# Reading a nanobody's interface with catalase peroxidase

The starting design is a nanobody that lies against a largely helical surface of a bacterial catalase peroxidase, touching it with all three binding loops (CDRs) and part of its framework. The structures are models, and every binding effect is a computed estimate that no experiment has tested.

Target sequence: MALSPTEMLVDKANTLTLSVPEMTVLIGGLRVLATNSDHSKNGVLTHKPGVLTNDFFVNLLDMSTKWDKSPKDEGLYQGRDRKSDTLKWTATPVDLIFGSSSELRAVSEVYASKDSNQKFVSDFVKAWVKVMQLDRFDLHQ

Starting nanobody: QLQLVESGGGLVQAGGSMRLSCAASRNIGGYLVGWHRQAPGKQRELVAKIVSSLTDYADSVKGRFTISRDNTKNTVYLQMNSLKVEDTAVYYCAAVDDILLNYYWGQGTQVTVSS

Backbone model:
């Protein structure tokens, strides 16, 4: 049986010796930086891709957006404006657990708060330094 | 799978400049890429890193080193200016994929700064 998305994120954080908040901030930042290796826009919850902001969290938790399973794209979700029904976003189940898991949502709410952009950027840079300084070269031997 | 090959090292006089290249065997445009160095008898240290348009540097090289990338050539560069004898080290390119799962490491290129 496969791990739940929350269990997979906690397991990845433990493997990298990262705290859950550190992993959360990295994922949200990498998403808005548009680093997706599949070139998709899944989870890229920003109108300014490539600019490091807290937009991932702000837009994930935006009350004016409803999230539903995609009828056409198996395994994906669509974020639509509740009023106009206009498609705004696509995301994976992993992206959405930051809004639905109680542990992950608590961290997401910190970074989505008004005036949290500076805290988000600072915390992202610290986590980025930590990831790049890990001695995980045994993973490629 | 992914191979990283560093080049551009050699001998240079203090105060001089040198550009290192890290050529990837495939597209790494979404990867977190860094340059590490290891001087004799010292621990390996991260000196420069890049993800997307963001760059950052160790204090010891700020203002002297510049990391950049050319995604059309799958290459990341380290421009090193105002070189000092203490910059002498083997320089390694490292990359981490966008899901933070796989780490890749080059074989290194020697930089020697003579006084």
């Amino acid at each position: 049986m496969a791990l739940s998305p929350t269990e997979m994120l906690v397991d990845k954080a433990n493997t990298l010796t990262l705290s859950v908040p550190e992993m959360t901030v990295l994922i949200g930042g990498l998403r808005v930086l548009a680093t997706n290796s599949d070139h998709s826009k899944n989870g890229v919850l920003t109108h300014k891709p490539g600019v490091l902001t807290n937009d991932f969290f702000v837009n994930l938790l935006d009350m004016s957006t409803k999230w539903d399973k995609s009828p056409k794209d198996e395994g994906l979700y669509q974020g639509r404006d509740r009023k106009s029904d206009t498609l705004k976003w696509t995301a994976t189940p992993v992206d959405l657990i930051f809004g639905s898991s109680s542990e992950l949502r608590a961290v997401s709410e910190v970074y989505a708060s008004k005036d949290s952009n500076q805290k988000f950027v600072s915390d992202f840079v610290k986590a980025w330094v930590k990831v790049m300084q890990l001695d995980r070269f045994d993973l490629h031997q | 799978q992914l191979q990283l090959v560093e080049s551009g090292g050699g001998l240079v006089q203090a105060g001089g400049s040198m550009r290192l290249s890290c050529a990837a065997s495939r597209n790494i445009g979404g990867y977190l890429v860094g340059w590490h160095r290891q001087a004799p008898g010292k621990q390996r240290e991260l000196v420069a890193k890049i993800v997307s348009s963001l760059t950052d540097y160790a204090d010891s090289v700020k203002g002297r080193f510049t990391i950049s990338r050319d995604n059309t050539k799958n290459t990341v560069y380290l421009q090193m200016n105002s070189l000092k004898v203490e910059d002498t080290a083997v320089y390694y390119c490292a990359a981490v994929d966008d899901i933070l799962l796989n780490y890749y490491w080059g074989q290194g290129t020697q930089v020697t700064v003579s006084s």

Numbering runs sequentially along each chain, without an antibody scheme. In CDR1, Leu32 rests on target Leu30 and Trp128. CDR2 gathers around target Leu33 and Trp128, while CDR3 reaches target Leu16, Leu26 and the loop from Thr35 to Ser37. Each step modifies the parent, meaning the best design so far.

## The helical surface around target Trp128 and Val131

What happens when L32I in CDR1 is paired with N102D in CDR3?

The variant is predicted to bind worse, so the parent stays. Isoleucine moves a branch closer to the backbone where binder Leu32 meets target Leu30 and Trp128, and aspartate adds charge at a position with no steady contact. The variant cannot be placed confidently, and neither substitution can be singled out.

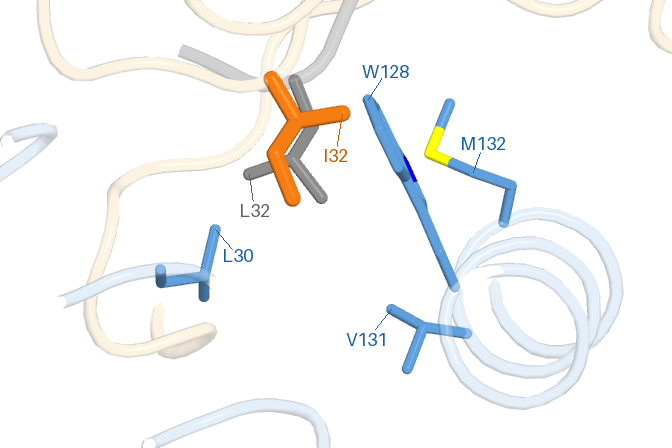
L32I near target Leu30, Trp128 and Met132, with the old side chain gray, the new one orange and target residues blue. In every panel, a dashed line is a polar contact in that particular model; only those that persist from model to model count as bonds in the text.

How does S52N in CDR2 fare alongside Y103T in CDR3?

Predicted binding is worse, and both are dropped. In the parent, Ser52 hydrogen-bonds to the backbone of target Leu33, while Tyr103 bonds to that of target Val131 and leans on target Leu16. Threonine may be too short to do the same, but the new pose is uncertain.

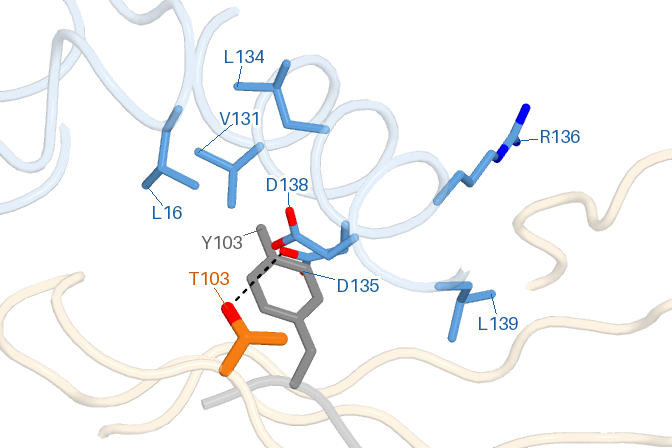
Y103T with target Leu16, Val131, Leu134 and Asp138.

What does A94W do at the base of CDR3?

It is predicted to bind worse and is set aside. Binder Ala94 only grazes target Met132. A bulky indole may not fit where a methyl group sat, although there is no reliable pose to confirm crowding.

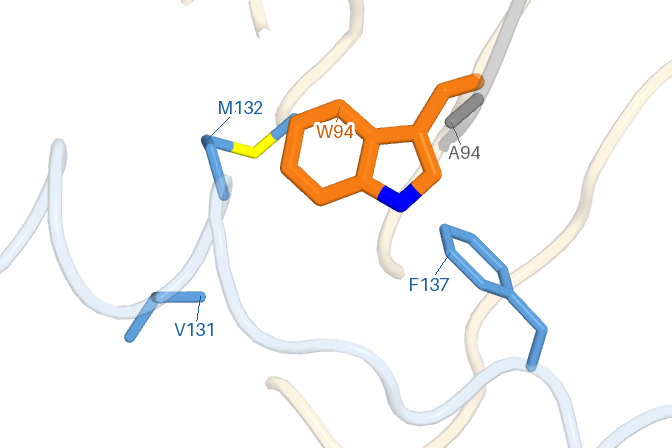
A94W laid onto the parent's pose, near target Val131, Met132 and Phe137.

And L32V in CDR1, on its own?

This variant is also predicted to bind worse, leaving the starting design in place. Valine is one carbon smaller than leucine and plausibly fills less of the space beside target Leu30 and Trp128. Its own contacts remain unresolved.

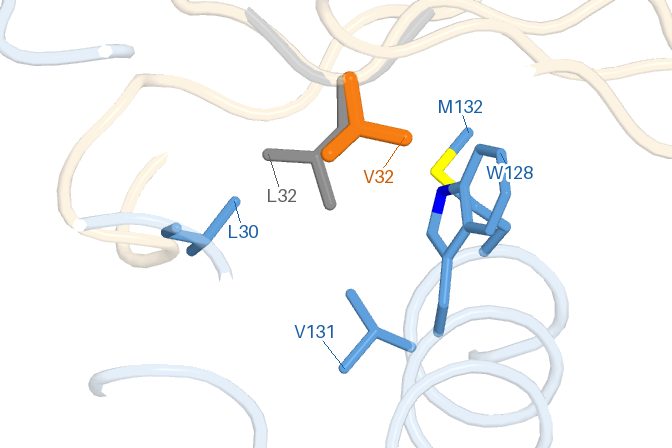
L32V laid onto the parent's pose, beside target Leu30 and Trp128.

## The target loops around His39 and Leu134

What follows from G29R in CDR1?

The design is predicted to bind better and becomes the parent. Binder Gly29 has no lasting contact, whereas arginine lies against target His39 and hydrogen-bonds to it. This substitution stands alone, so the gain belongs to it, probably because a long polar side chain reaches a loop that glycine cannot.

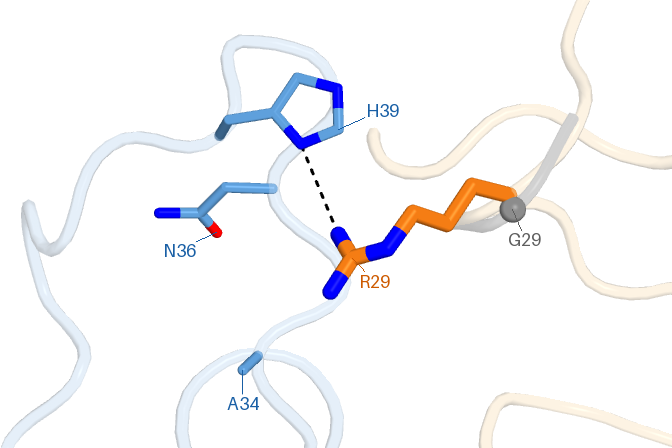
G29R with target Ala34, Asn36 and His39.

How does the design respond to I99Y and Y103K, both in CDR3?

Predicted binding is better, and both carry forward. Binder position 99 keeps its backbone hydrogen bond to target Lys12. Binder Lys103 gives up much of tyrosine's packing but bonds to the backbones of target Met132 and Leu134 as well as Val131. A flexible amine suits such a cluster of carbonyl oxygens.

Elsewhere, binder Arg29, Leu100 and Leu101 gain contacts while CDR2 loses some, so the benefit cannot be traced to one side chain.

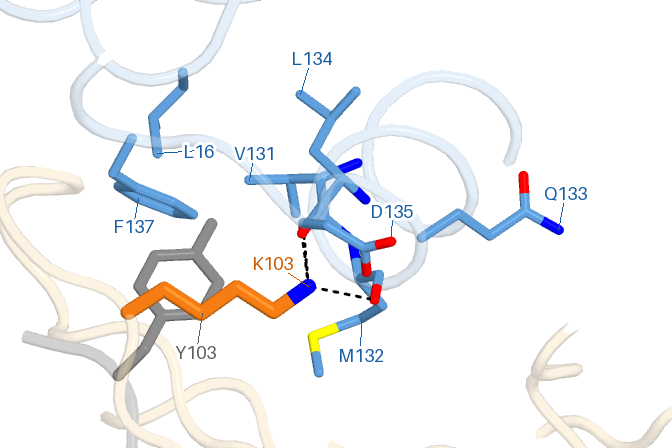
Y103K among target Leu16, Val131, Met132, Leu134 and Phe137.

What comes of T55I in CDR2 together with D98P in CDR3?

This pair is predicted to bind better and is kept. Binder position 55 hardly reaches target Trp128 either way. Binder Asp98 only skims the target in this parent, whereas proline settles on target Leu30 and its backbone bonds to target Arg31. Neighboring Tyr99 gains hydrogen bonds to target Arg31 and Thr92, though binder Leu54 and Leu100 lose some packing. Proline may steady a useful loop shape, but it is not tested alone.

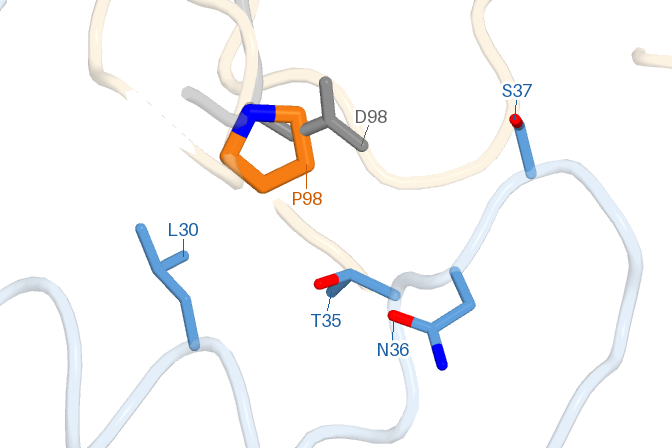
D98P beside target Leu30, Thr35, Asn36 and Ser37.

## CDR1 and CDR2 facing target Trp128 and Leu33

What is the effect of N27S in CDR1 with V51F in CDR2?

The variant is predicted to bind far worse and is discarded. In the parent, Asn27 bonds to the backbone of target Ser37, and Val51 sits against target Trp128. Serine might fall short, or phenylalanine might crowd the indole. Without a dependable pose, both remain guesses.

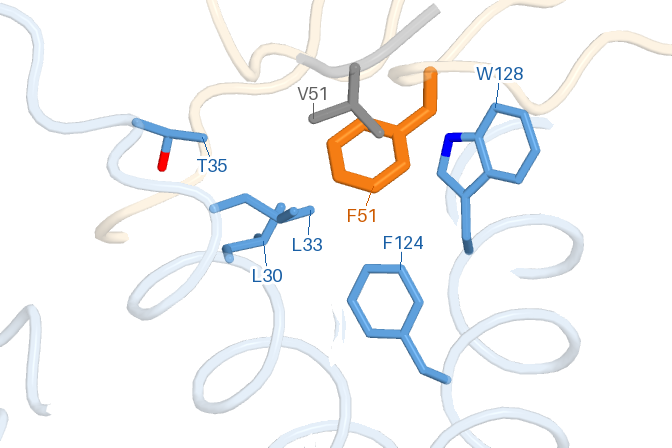
V51F near target Leu30, Leu33, Phe124 and Trp128.

How do two CDR2 aromatics, I50Y and D56F, fare?

Far worse binding is predicted, so the parent stands. Binder Phe56 does gain packing against target Trp128, while position 50 still scarcely touches it. However, binder Lys103 loses its bonds to the backbones of target Met132 and Leu134, gaining a salt bridge to target Asp135. These exchanges do not clearly explain so large a decline.

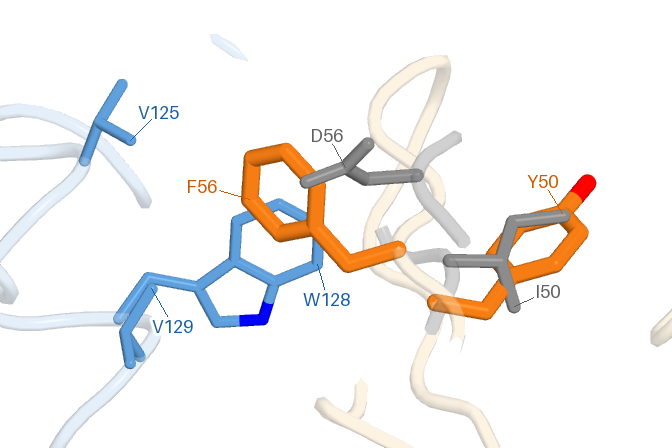
D56F and I50Y with target Val125, Trp128 and Val129.

What does L32M do in CDR1?

It is predicted to bind about as well, and leucine stays. Methionine keeps target Leu30 and Trp128 and exchanges target Met132 for Leu26 and Val131. Meanwhile, binder Val96 loses its packing and Tyr99 changes hydrogen-bond partners. The greasy patch seems to accept a flexible hydrophobic chain, with gains and losses roughly balanced.

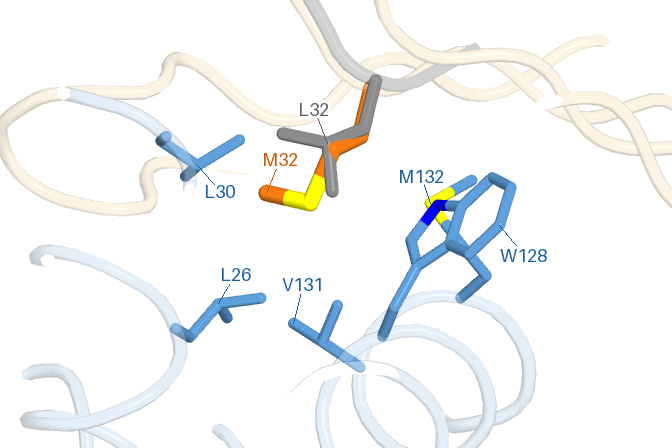
L32M among target Leu26, Leu30, Trp128, Val131 and Met132.

What if L32I is combined with its CDR1 neighbor Y31W?

The combination is predicted to bind better and becomes the parent. Neither aromatic at binder position 31 makes steady contact, and Ile32 keeps target Leu30 and Met132 while losing Trp128. Binder Arg29, Arg44 and Lys103 gain packing, though Lys103 loses some backbone bonds.

The contacts offer no clear cause. Since L32I also appears in an earlier pair that fares worse, its value may depend on the surrounding sequence, or its partner may decide the result.

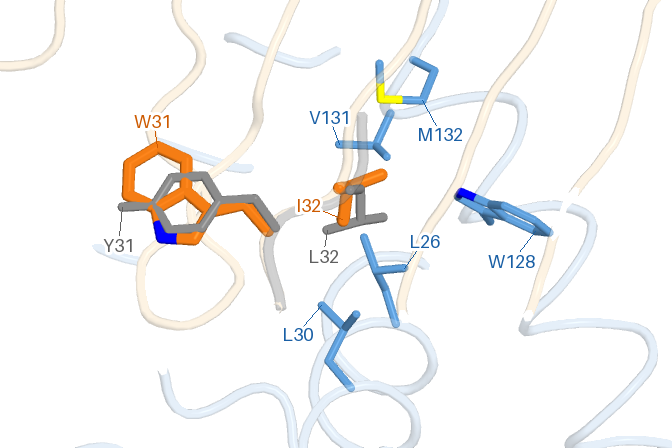
L32I and Y31W with target Leu30, Trp128 and Met132.

How does S52R in CDR2 work out with V96I in CDR3?

The variant is predicted to bind far worse, and neither substitution is kept. Locally, both add contacts: binder Arg52 bonds to the backbones of target Leu33 and Ala34, and Ile96 reaches target Met132 as well as Val131. Yet binder Lys103 and Trp105 both lose their hold on target Asp138. The larger side chains may shift the nanobody away from that edge.

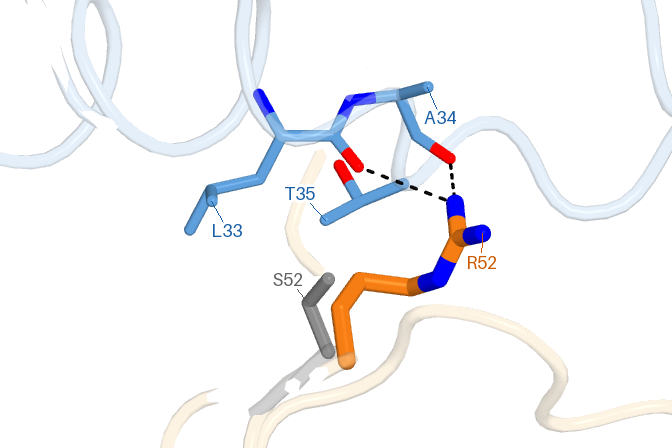
S52R beside target Leu33, Ala34 and Thr35.

## CDR1 and CDR3 across the helices and adjoining loop

What results from G34W in CDR1 plus N102E in CDR3?

Predicted binding is far worse, so the parent is unchanged. Binder Trp34 presses against target Val131 and Met132, where glycine made little contact, and Glu102 turns a hydrogen bond with target Lys12 into a salt bridge. But binder Lys49 and Val96 lose packing, and Tyr99 loses its backbone bond to target Arg31. The indole may act as a wedge, although the pair does not isolate it.

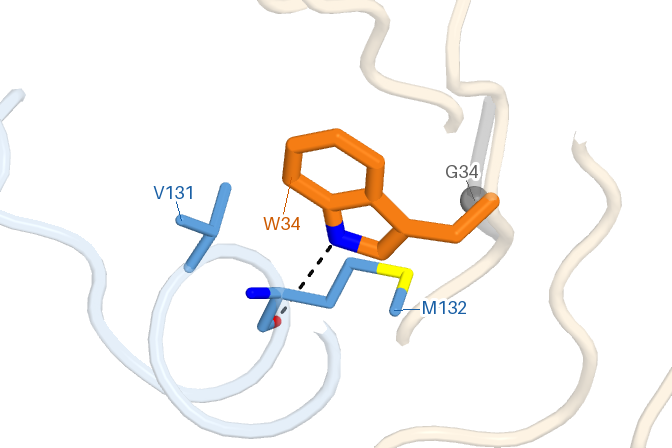
G34W with target Val131 and Met132.

What happens when R29G and Y99I restore two starting residues?

The design is predicted to bind worse, so Arg29 and Tyr99 remain. Glycine gives up arginine's contacts with target Asn36, Ser37 and His39. Isoleucine keeps the backbone bond to target Arg31 but loses tyrosine's packing on target Arg31, Thr92 and Val94, along with the hydrogen bond to Thr92. Either loss could contribute.

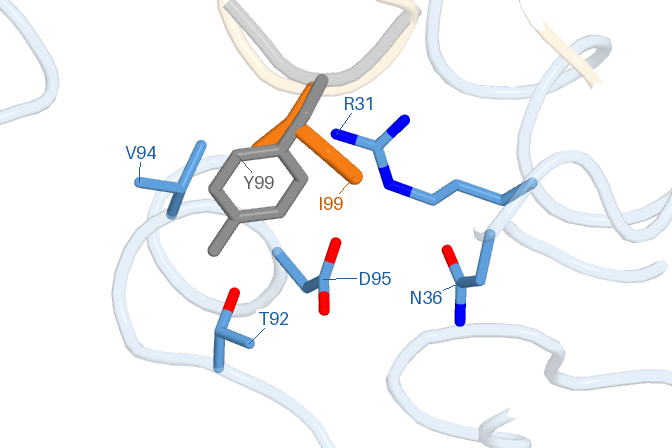
Y99I near target Arg31, Thr92 and Val94.

How about two positive charges, N27R in CDR1 and L101K in CDR3?

This variant is predicted to bind far worse and is dropped, with no trustworthy pose to inspect. In the parent, Leu101 nestles among target Leu16, Leu26 and Ile27, where burying a charge would probably be costly. Replacing binder Asn27 also risks its bond to the backbone of target Ser37.

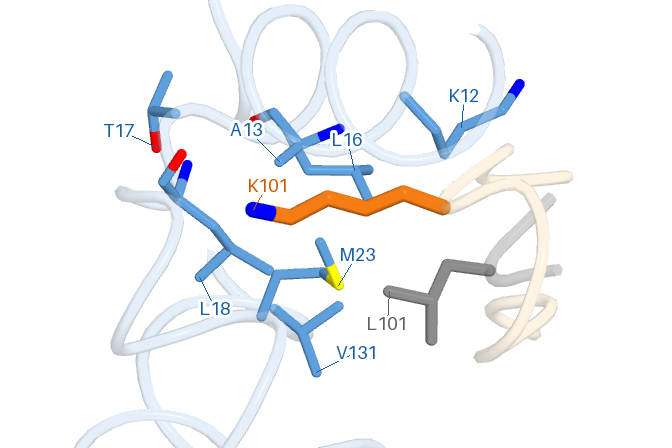
L101K laid onto the parent's pose, near target Lys12, Leu16 and Met23.

What do R29Y in CDR1 and Y99D in CDR3 produce?

The pair is predicted to bind worse and is not retained. Binder Tyr29 lies against target Asn36 and His39 without arginine's hydrogen bonds. Binder Asp99 gains a salt bridge to target Arg31 and a bond to Ser37, but the aromatic packing disappears, and binder Pro98, Leu100 and Leu101 each lose contact. The new polar pairings apparently do not repay these losses.

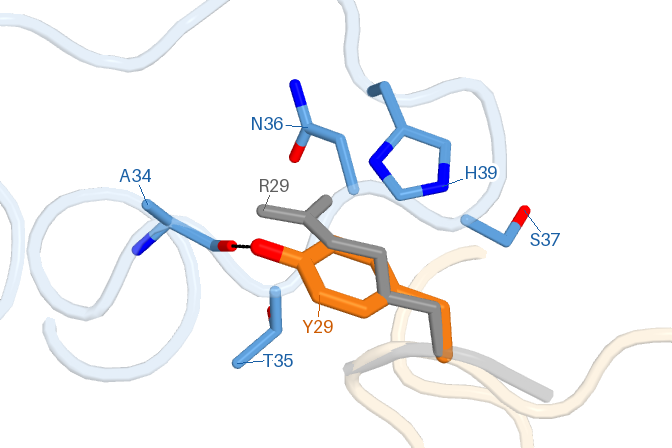
R29Y with target Asn36, Ser37 and His39.

## The whole interface

The best design carries G29R, Y31W, L32I, T55I, D98P, I99Y and Y103K. It is predicted to bind far better than the start, with a confidently modeled interface.

Its sequence: QLQLVESGGGLVQAGGSMRLSCAASRNIRGWIVGWHRQAPGKQRELVAKIVSSLIDYADSVKGRFTISRDNTKNTVYLQMNSLKVEDTAVYYCAAVDPYLLNKYWGQGTQVTVSS

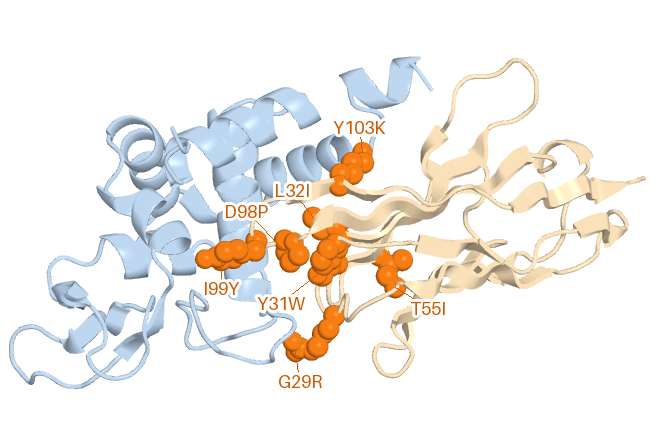
The final complex, with the target pale blue, the binder pale orange and side chains that differ from the start as orange spheres.

The predictions favor a hydrophobic center bordered by hydrogen bonds. At the center, binder position 32 suits leucine, methionine or, alongside Trp31, isoleucine. Binder Val51 and Leu54 cover target Trp128, while Val96, Pro98, Leu100 and Leu101 lay CDR3 against the helices.

Around that center, the models favor arginine at binder position 29 for the target's His39 loop, the only gain isolated to one substitution. With less direct support, they favor tyrosine at 99 for target Arg31, Thr92 and Val94, and lysine at 103 for backbone carbonyls near target Val131. Binder Lys103 and Trp105 together hold target Asp138.

The predictions argue against shrinking binder position 32 to valine or placing tryptophan at 94. Paired substitutions also suggest caution with bulk at 34, 50 to 52, 56 and 96, and with charge at 101. Added local contacts often accompany worse predicted binding, so each substitution is best judged by what the whole interface keeps.